User: The target is a bacterial TfoX N-terminal domain-containing protein.

Target sequence: MAYSENIAQRIRSSLEHLANVEEKKMFGSLAFMVNGKMCLTAGPKRMMCRIDPKLHEQEVRKIGCSTVVMRGRNYKGYIHVQEENLKQENDFEHWIELALDFNEQLTSKGK

Starting antibody Fv, with heavy (HC) and light (LC) chains each numbered sequentially: VH: QVQLVQSGAEVKKPGASVKVSCKAFGYTFTSYIIHWVRQAPGQGLEWVGWINPSNGKTNYAQKFQGRVTMTRDTSISTAYMELSRLRSDDTAVYYCARLLIVKRGFDIWGQGTMVTVSS VL: DIQMTQSPSSVSASVGDRVTIACRASESIGRYLNWYQQRPGKAPQLLIYAASNLQSGVPSRFSGSGSGTDFTLTINSLQPEDFATYYCQQMYDKRSTFGGGTKLEIK

Backbone model:
């Protein structure tokens, strides 16, 4: 039921250089809002990343990744990454970079 | 156009204070941390500190603790750096710069403000 | 604060040469190391971020490498416009620091 504090702390540390980060508790997860836009979430055994939808198809093929599905709908640009597949720091940093890159795109366009 | 525009050159005597402004254009001021960096003539870059314009929090280089104050006015998208008890070795160009979210680097720099401290 | 030691302080080289510049951190900074180019009379410009990633618009003759405490900037096939001073910067800690700079002079 509770989100992984290990994932949450890793995300938090990766965002400490940013001006406007808000953490919002949700049922079973902790959402990280960057400049008012959802960026990442910590779940019980996975991380959700919001990335550029143009990159979805290539990135979701990675081991431990799946498209976010809500009420039967696929959400392009929203990817779950299993915690086991984030153990290597390079893998974790890859996903953080993709999520932050999309967030910066949204921020620079005022969206 | 995204840019940072700084106030004009200052000439000060030892013991005085100087306040440099840095106005942001073309982006959401409160979304990016502003850093201040100085460069004495013929010398390297020296980091002074940062301000978070969304909440006003600051962090200063140890060397400047107690002498520097960074503030902002979000209504005019402007950051400020004030340096007190000036001495001749504070003579430098003072830059503001915007910190990028993903790259953790300064993509946009102000044009610099020359502060000359002479007796 | 984390100290950044840059070497050499200056270097003279010819157009077409390969130049390397070293930067050492007093403690591990992971890959949070940037390189800046500063031309005379200008503000610095971001060249490389996260140790090895080129900023948009930077020519591919520039490359960066390293992690932890030891980093290098390499310029392959030096061009006249590369005459500048180069600075490394750590962004690992909440208090950033710069290296002392390396002035690159074209023979």
């Amino acid at each position: 039921m509770a989100y992984s504090e290990n994932i949450a702390q890793r995300i938090r540390s990766s965002l400490e250089h940013l001006a406007n980060v808000e953490e919002k508790k949700m049922f079973g997860s902790l959402a990280f809002m960057v400049n008012g836009k959802m960026c990442l979430t910590a779940g019980p055994k996975r991380m959700m990343c919001r990335i550029d939808p143009k990159l979805h198809e290539q990135e979701v093929r990675k081991i431990g990744c799946s498209t976010v599905v809500m009420r039967g709908r696929n959400y392009k640009g929203y990817i779950h990454v299993q915690e086991e597949n984030l153990k290597q720091e390079n893998d974790f940093e890859h996903w953080i970079e993709l999520a932050l890159d999309f967030n910066e795109q949204l921020t620079s366009k005022g969206k | 156009q995204v840019q940072l525009v700084q106030s004009g050159a200052e000439v000060k005597k030892p013991g005085a204070s100087v306040k440099v402004s840095c106005k942001a254009f073309g982006y959401t001021f409160t979304s990016y941390i502003i850093h201040w960096v100085r460069q004495a003539p013929g010398q390297g870059l020296e980091w002074v500190g940062w301000i978070n314009p969304s909440n006003g929090k600051t962090n200063y280089a140890q060397k400047f603790q107690g002498r520097v104050t960074m503030t902002r006015d979000t209504s005019i998208s402007t950051a400020y750096m004030e340096l007190s008890r000036l001495r001749s070795d504070d003579t430098a160009v003072y830059y503001c710069a915007r910190l990028l979210i993903v790259k953790r680097g300064f993509d946009i720099w102000g044009q610099g403000t020359m502060v000359t401290v002479s007796s | 604060d984390i100290q950044m030691t840059q070497s050499p302080s200056s270097v003279s080289a010819s157009v077409g040469d390969r130049v390397t510049i070293a930067c050492r951190a007093s403690e591990s900074i992971g890959r949070y190391l940037n390189w800046y180019q500063q031309r005379p009379g200008k503000a610095p410009q971001l060249l490389i971020y996260a140790a090895s990633n080129l900023q948009s618009g930077v020519p591919s003759r520039f490359s960066g490498s390293g992690s932890g405490t030891d980093f290098t900037l390499t310029i392959n096939s030096l061009q006249p416009e590369d005459f500048a001073t180069y600075y490394c910067q750590q962004m690992y800690d909440k208090r950033s620091t710069f290296g002392g700079g390396t002035k690159l002079e074209i023979k």

Reply: All structures and binding outcomes discussed here are computed, not measured.

User: What does HC S31N+V102S do?

Reply: It is predicted to boost binding greatly and becomes the parent. In CDR-H3, HC Ser102 gives up valine's packing against target Glu97 but adds a hydrogen bond to target Asp101, so a hydroxyl may suit this acidic patch. In CDR-H1, HC Asn31 trades a side-chain hydrogen bond to target Asn35 for packing against Asn35 and Thr107. Neither mutation can be credited alone.

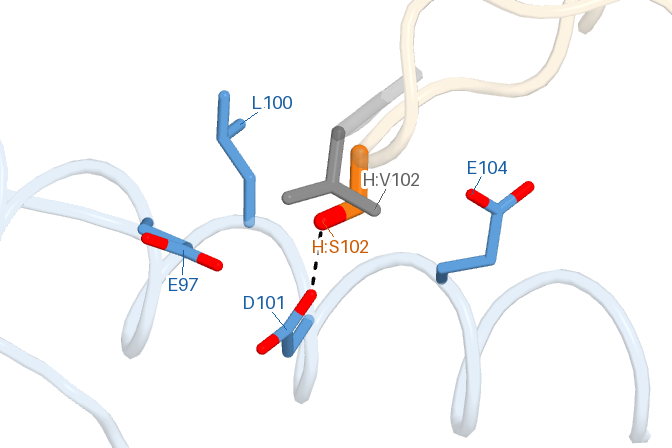
HC V102S, with the old side chain gray, the new one orange, and target Glu97, Leu100, Asp101 and Glu104 blue. These views use one predicted model apiece and draw its polar contacts as dashes; the text goes by what most predictions agree on, which may be fewer bonds.

User: How about HC L99I+L100S?

Reply: This design is superior by the score and is carried forward. In CDR-H3, HC Ile99 rests against target His17, which leucine only grazed. HC Ser100 hydrogen-bonds to target Glu104, plausibly a better match for a carboxylate than leucine's nonpolar contact. HC Thr30 and Ser54 also gain bonds to target Asn20.

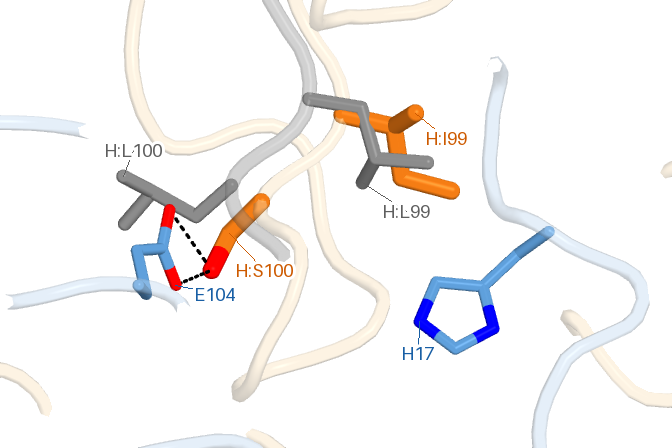
HC L99I+L100S beside target His17 and Glu104.

User: And HC Y32R+S100R?

Reply: The calculation disfavors it, so the parent stays. Both arginines replace hydrogen bonds to target Glu104 with salt bridges, but CDR-H1 loses packing against target Thr107, and the bonds to target Asn20 disappear. Two long side chains may be hard to fit here despite their complementary charge.

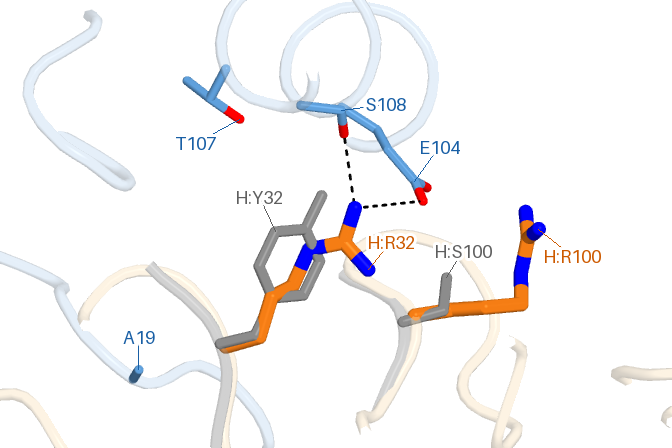
HC Y32R+S100R with target Ala19, Glu104, Thr107 and Ser108.

User: What happens with LC N53K?

Reply: Predicted binding is essentially unchanged, and the mutation is not kept. In CDR-L2, asparagine hardly reaches target Glu97, whereas lysine packs against it and forms a salt bridge. The cost of shedding water may offset that attraction.

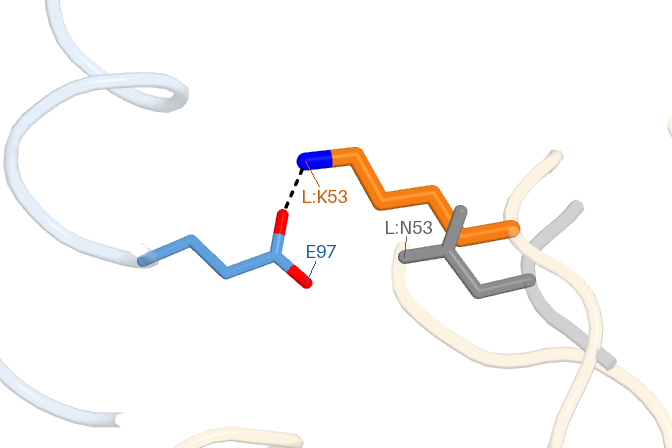
LC N53K beside target Glu97.

User: What about LC R31Y?

Reply: It is level with the parent by the score, so the parent remains. The CDR-L1 arginine only brushes target Asn90 and Glu93. Tyrosine lies against target Glu89 and Glu93, but a ring on these acidic residues apparently adds little.

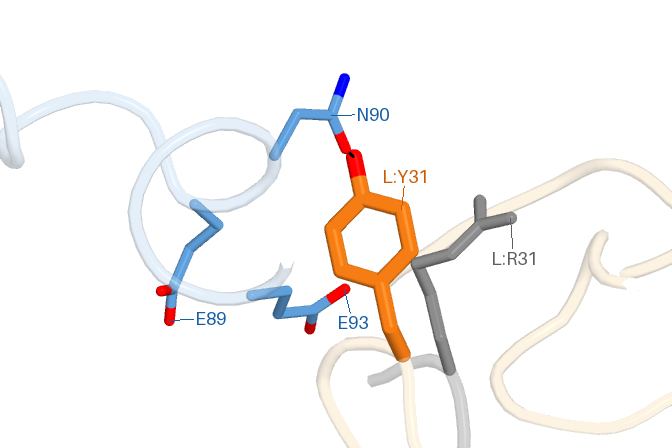
LC R31Y with target Glu89, Asn90 and Glu93.

User: How does HC N31S+S100L fare?

Reply: This double reversion is inferior by the score and is dropped. HC Ser31 keeps the backbone bond to target Asn35 but loses the packing against Asn35 and Thr107. HC Leu100 touches target Glu104 without serine's hydrogen bond. Either loss could contribute.

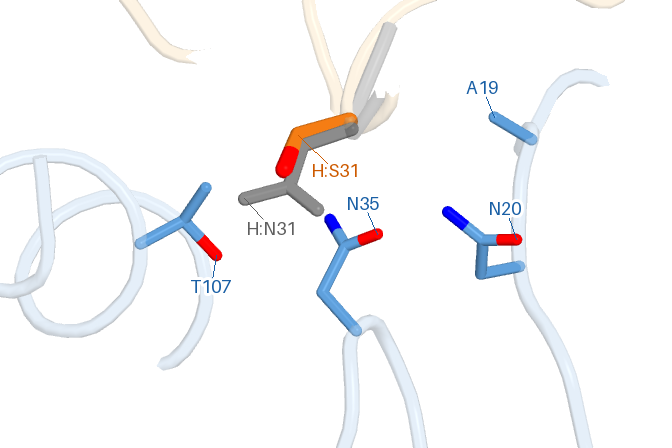
HC N31S with target Ala19, Asn20, Asn35 and Thr107.

User: And LC Y92F?

Reply: The calculation has no real preference, and tyrosine stays. Either ring at this CDR-L3 position only skims target Glu16, so the hydroxyl probably does little at the interface.

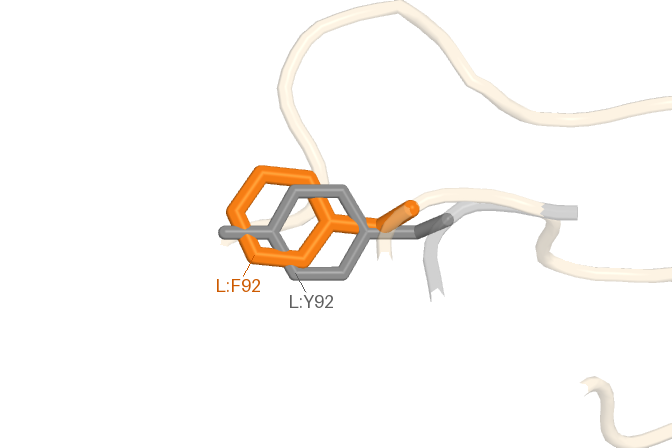
LC Y92F, with no target residue near enough to be drawn.

User: What does HC N31Y do?

Reply: Predicted binding stays about the same, and asparagine is retained. Tyrosine preserves the backbone bond to target Asn35 and the packing against Asn35 and Thr107. The position seems to accept a larger side chain without rewarding it.

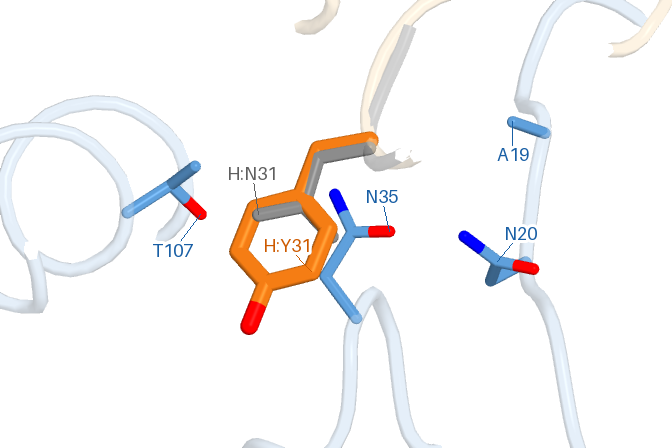
HC N31Y with target Ala19, Asn20, Asn35 and Thr107.

User: How about HC I101L?

Reply: It is predicted to diminish binding and is set aside. In CDR-H3, isoleucine nestles against target Leu18, Leu100, Glu104 and Thr107. Leucine keeps the backbone hydrogen bonds but loses target Leu100 and Thr107. Since the two side chains are isomers, shape is the likely cause.

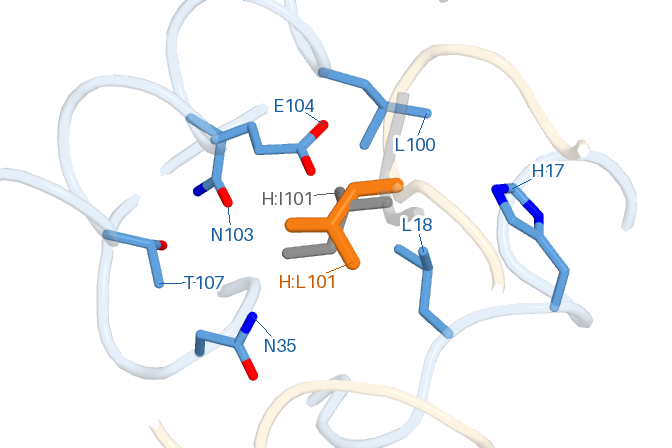
HC I101L among target His17, Leu18, Leu100, Glu104 and Thr107.

User: What comes of HC N52S+R104T?

Reply: The calculation strongly disfavors it, leaving the parent in place. In CDR-H2, HC Ser52 still bonds to the backbone of target Ala19 but no longer packs there. In CDR-H3, HC Thr104 gains a hydrogen bond to target His17 while losing arginine's bond to the target Ser13 backbone. Bonds to target Asn20, and from HC Ser100 to target Glu104, also vanish. The shorter side chains may support this surface less well, though their effects cannot be separated.

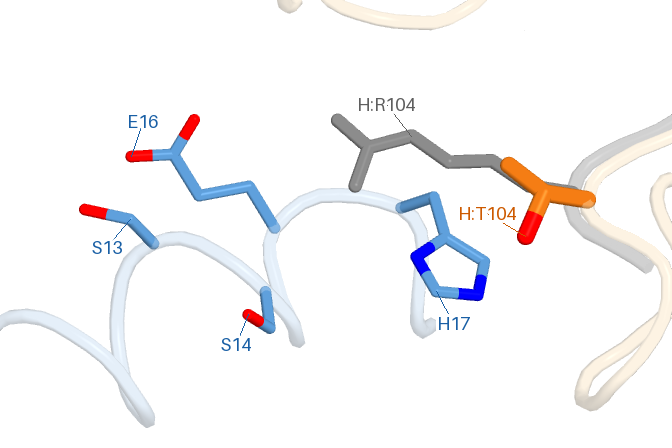
HC R104T with target Ser13, Ser14, Glu16 and His17.

User: And HC T28I?

Reply: This design is favored by the calculation and becomes the parent. The CDR-H1 threonine has no stable target contact. Isoleucine lies along target Ser108, Lys109 and Gly110, with a hydrogen bond between its backbone and that of Ser108. Some packing against target Thr107 is lost, but the more hydrophobic side chain may compensate by holding the target's C-terminal tail.

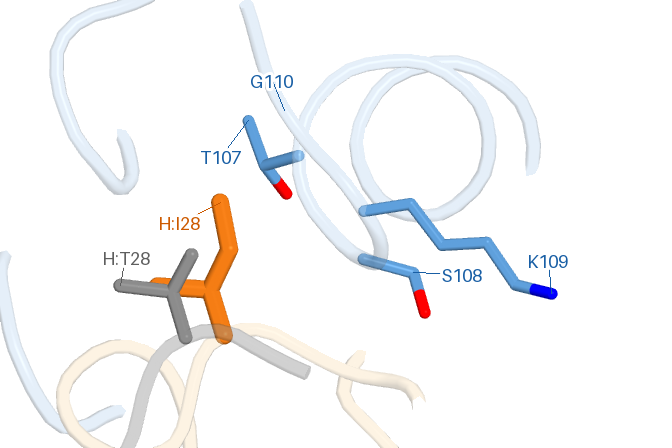
HC T28I with target Thr107, Ser108, Lys109 and Gly110.

User: What about HC Y32V+N52S?

Reply: By the score it is inferior, so it is not kept. HC Tyr32 packs against and hydrogen-bonds to target Glu104 and Ser108, and valine does neither. HC Ser52 loses asparagine's bond and packing at target Ala19. Both replacements may simply be too short.

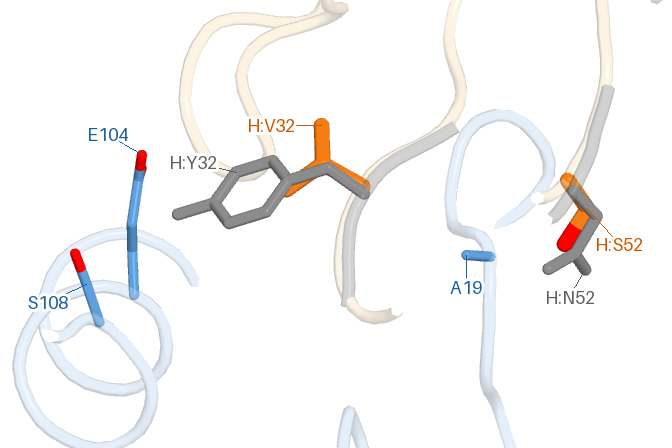
HC Y32V+N52S with target Ala19, Glu104 and Ser108.

User: How does HC I33L+I101V do?

Reply: The pair is predicted to diminish binding, and the parent stands. In CDR-H1, HC Leu33 keeps target Ala19 but shifts from Leu18 to His17. HC Val101 retains target Leu18 and Leu100 but loses both packing and a backbone bond to Glu104. Either change could loosen the fit.

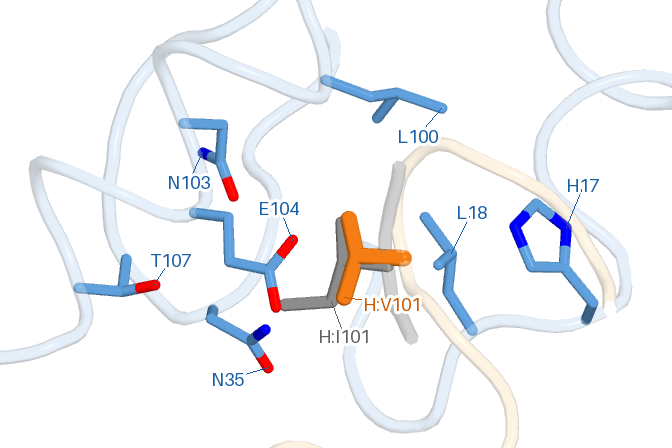
HC I101V among target His17, Leu18, Leu100 and Glu104.

User: And HC I101R+S102V?

Reply: This design is far inferior by the score and is discarded. HC Arg101 bonds to target Asn103 and Thr107 but gives up isoleucine's contact with target Leu100. HC Val102 adds packing against target Glu97, yet both positions lose their hydrogen bonds to target Glu104. A charge in a partly hydrophobic site and a nonpolar group among acids are both plausible costs.

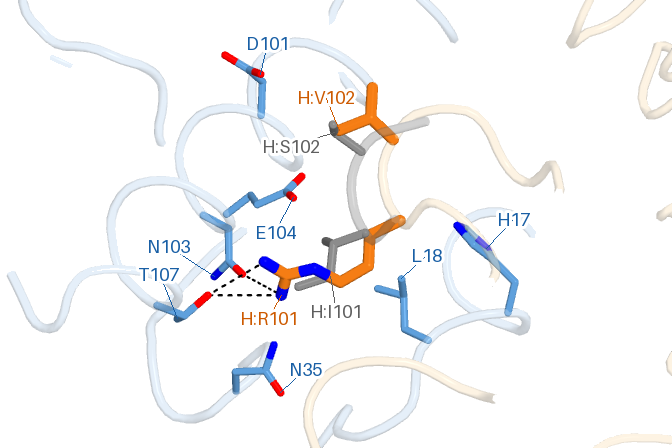
HC I101R+S102V with target Leu18, Asp101, Asn103, Glu104 and Thr107.

User: What does HC S100L do alone?

Reply: It is predicted to diminish binding sharply, so serine stays. The hydrogen bond to target Glu104 disappears, and leucine makes only glancing contact with that residue and target His17. HC Ile28 also loses contacts with the target's tail. This single mutation suggests that a small hydrogen-bond donor matters here.

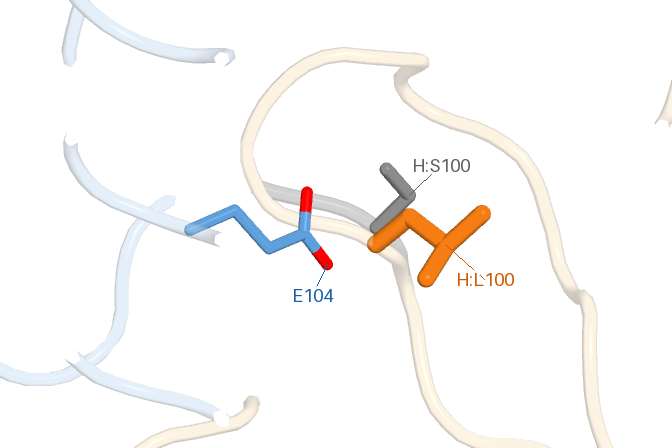
HC S100L beside target Glu104.

User: How about HC I33F?

Reply: It is heavily disfavored by the calculation and is not adopted. Phenylalanine keeps isoleucine's contacts with target Leu18 and Ala19 and adds His17, so the local contacts do not explain the result. HC Ile28 loses target Ser108 and Lys109, hinting that the ring may displace CDR-H1.

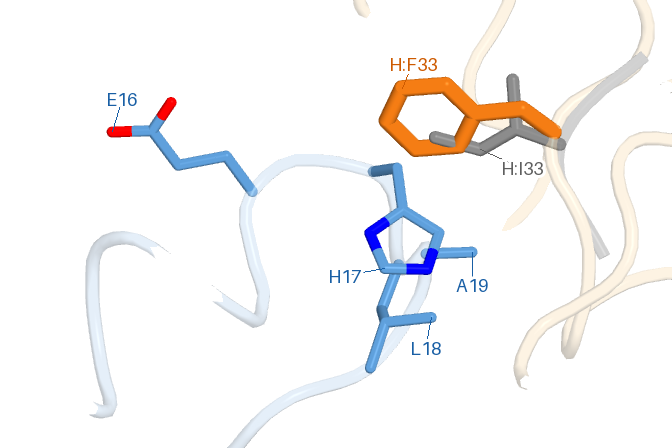
HC I33F with target Glu16, His17, Leu18 and Ala19.

User: What happens with LC Y32R?

Reply: The parent is superior by the score and is retained. The CDR-L1 tyrosine scarcely meets target Ser13 and Ser14, while arginine packs against Ser13 and hydrogen-bonds to it. HC Ile28 meanwhile loses tail contacts, which may outweigh that gain, although the link between the sites is unclear.

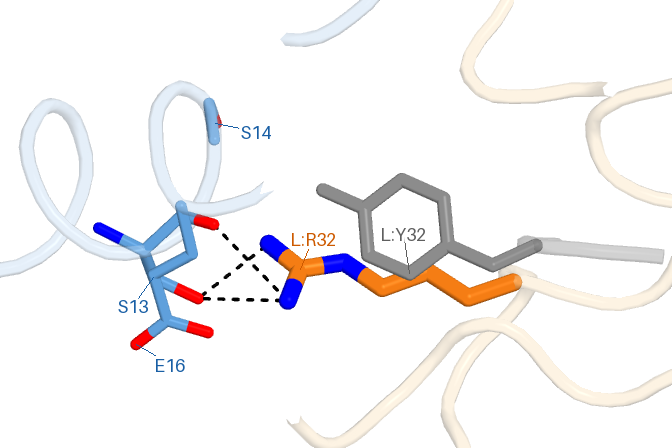
LC Y32R with target Ser13, Ser14 and Glu16.

User: And HC I101L on the current parent?

Reply: The calculation again disfavors it, so isoleucine stays. Leucine still packs against target Leu18 and Glu104 but loses target Leu100 and the backbone bond to Glu104. Losing target Leu100 in both backgrounds supports the idea that isoleucine's branching fits better.

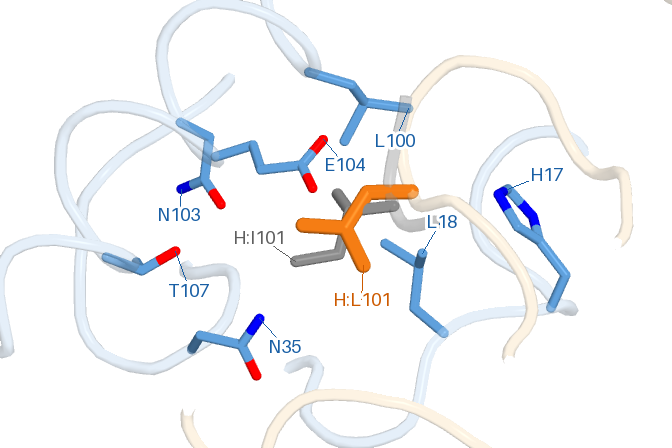
HC I101L among target His17, Leu18, Leu100 and Glu104.

User: Which design is best overall, and what does this target want from a binder?

Reply: The best is HC T28I+S31N+L99I+L100S+V102S with LC unchanged, far superior to the start by the score.

Its sequence: VH: QVQLVQSGAEVKKPGASVKVSCKAFGYIFTNYIIHWVRQAPGQGLEWVGWINPSNGKTNYAQKFQGRVTMTRDTSISTAYMELSRLRSDDTAVYYCARISISKRGFDIWGQGTMVTVSS VL: DIQMTQSPSSVSASVGDRVTIACRASESIGRYLNWYQQRPGKAPQLLIYAASNLQSGVPSRFSGSGSGTDFTLTINSLQPEDFATYYCQQMYDKRSTFGGGTKLEIK

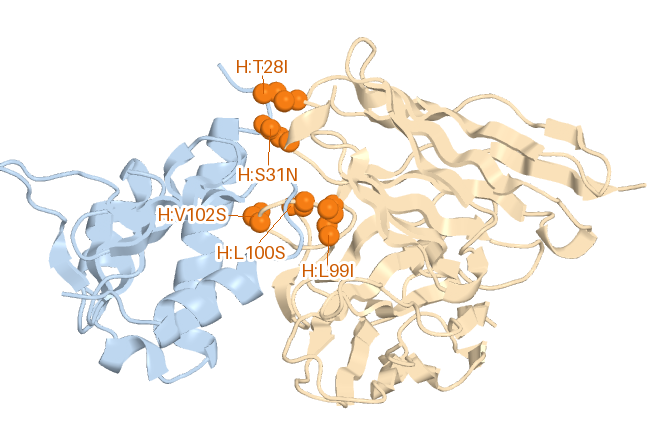
The whole final complex, with the target pale blue, the binder pale orange and side chains that differ from the start as orange spheres.

The predictions favor an interface carried by HC. In CDR-H3, they prefer HC Ile101 against target Leu18 and Leu100, flanked by small hydrogen-bond donors, HC Ser100 and Ser102, facing target Glu104. In CDR-H1, they prefer hydrophobic HC Ile28 along the target's tail and compact HC Ile33 against target Leu18 and Ala19, while HC position 31 accepts asparagine or tyrosine.

The favored design also has HC Tyr32 bonding to target Glu104 and Ser108, HC Asn52 bonding to target Ala19, and HC Ile99 and Arg104 against target His17. Support for these, and for HC Ser102, comes only from paired mutations.

The calculations argue against leucine at HC 100 or 101, phenylalanine at HC 33, arginine at LC 32, and paired arginines around target Glu104. The other LC mutations make little predicted difference, even with an added salt bridge. Close shape matching and small, well-placed polar groups appear to serve this target better than extra bulk or charge.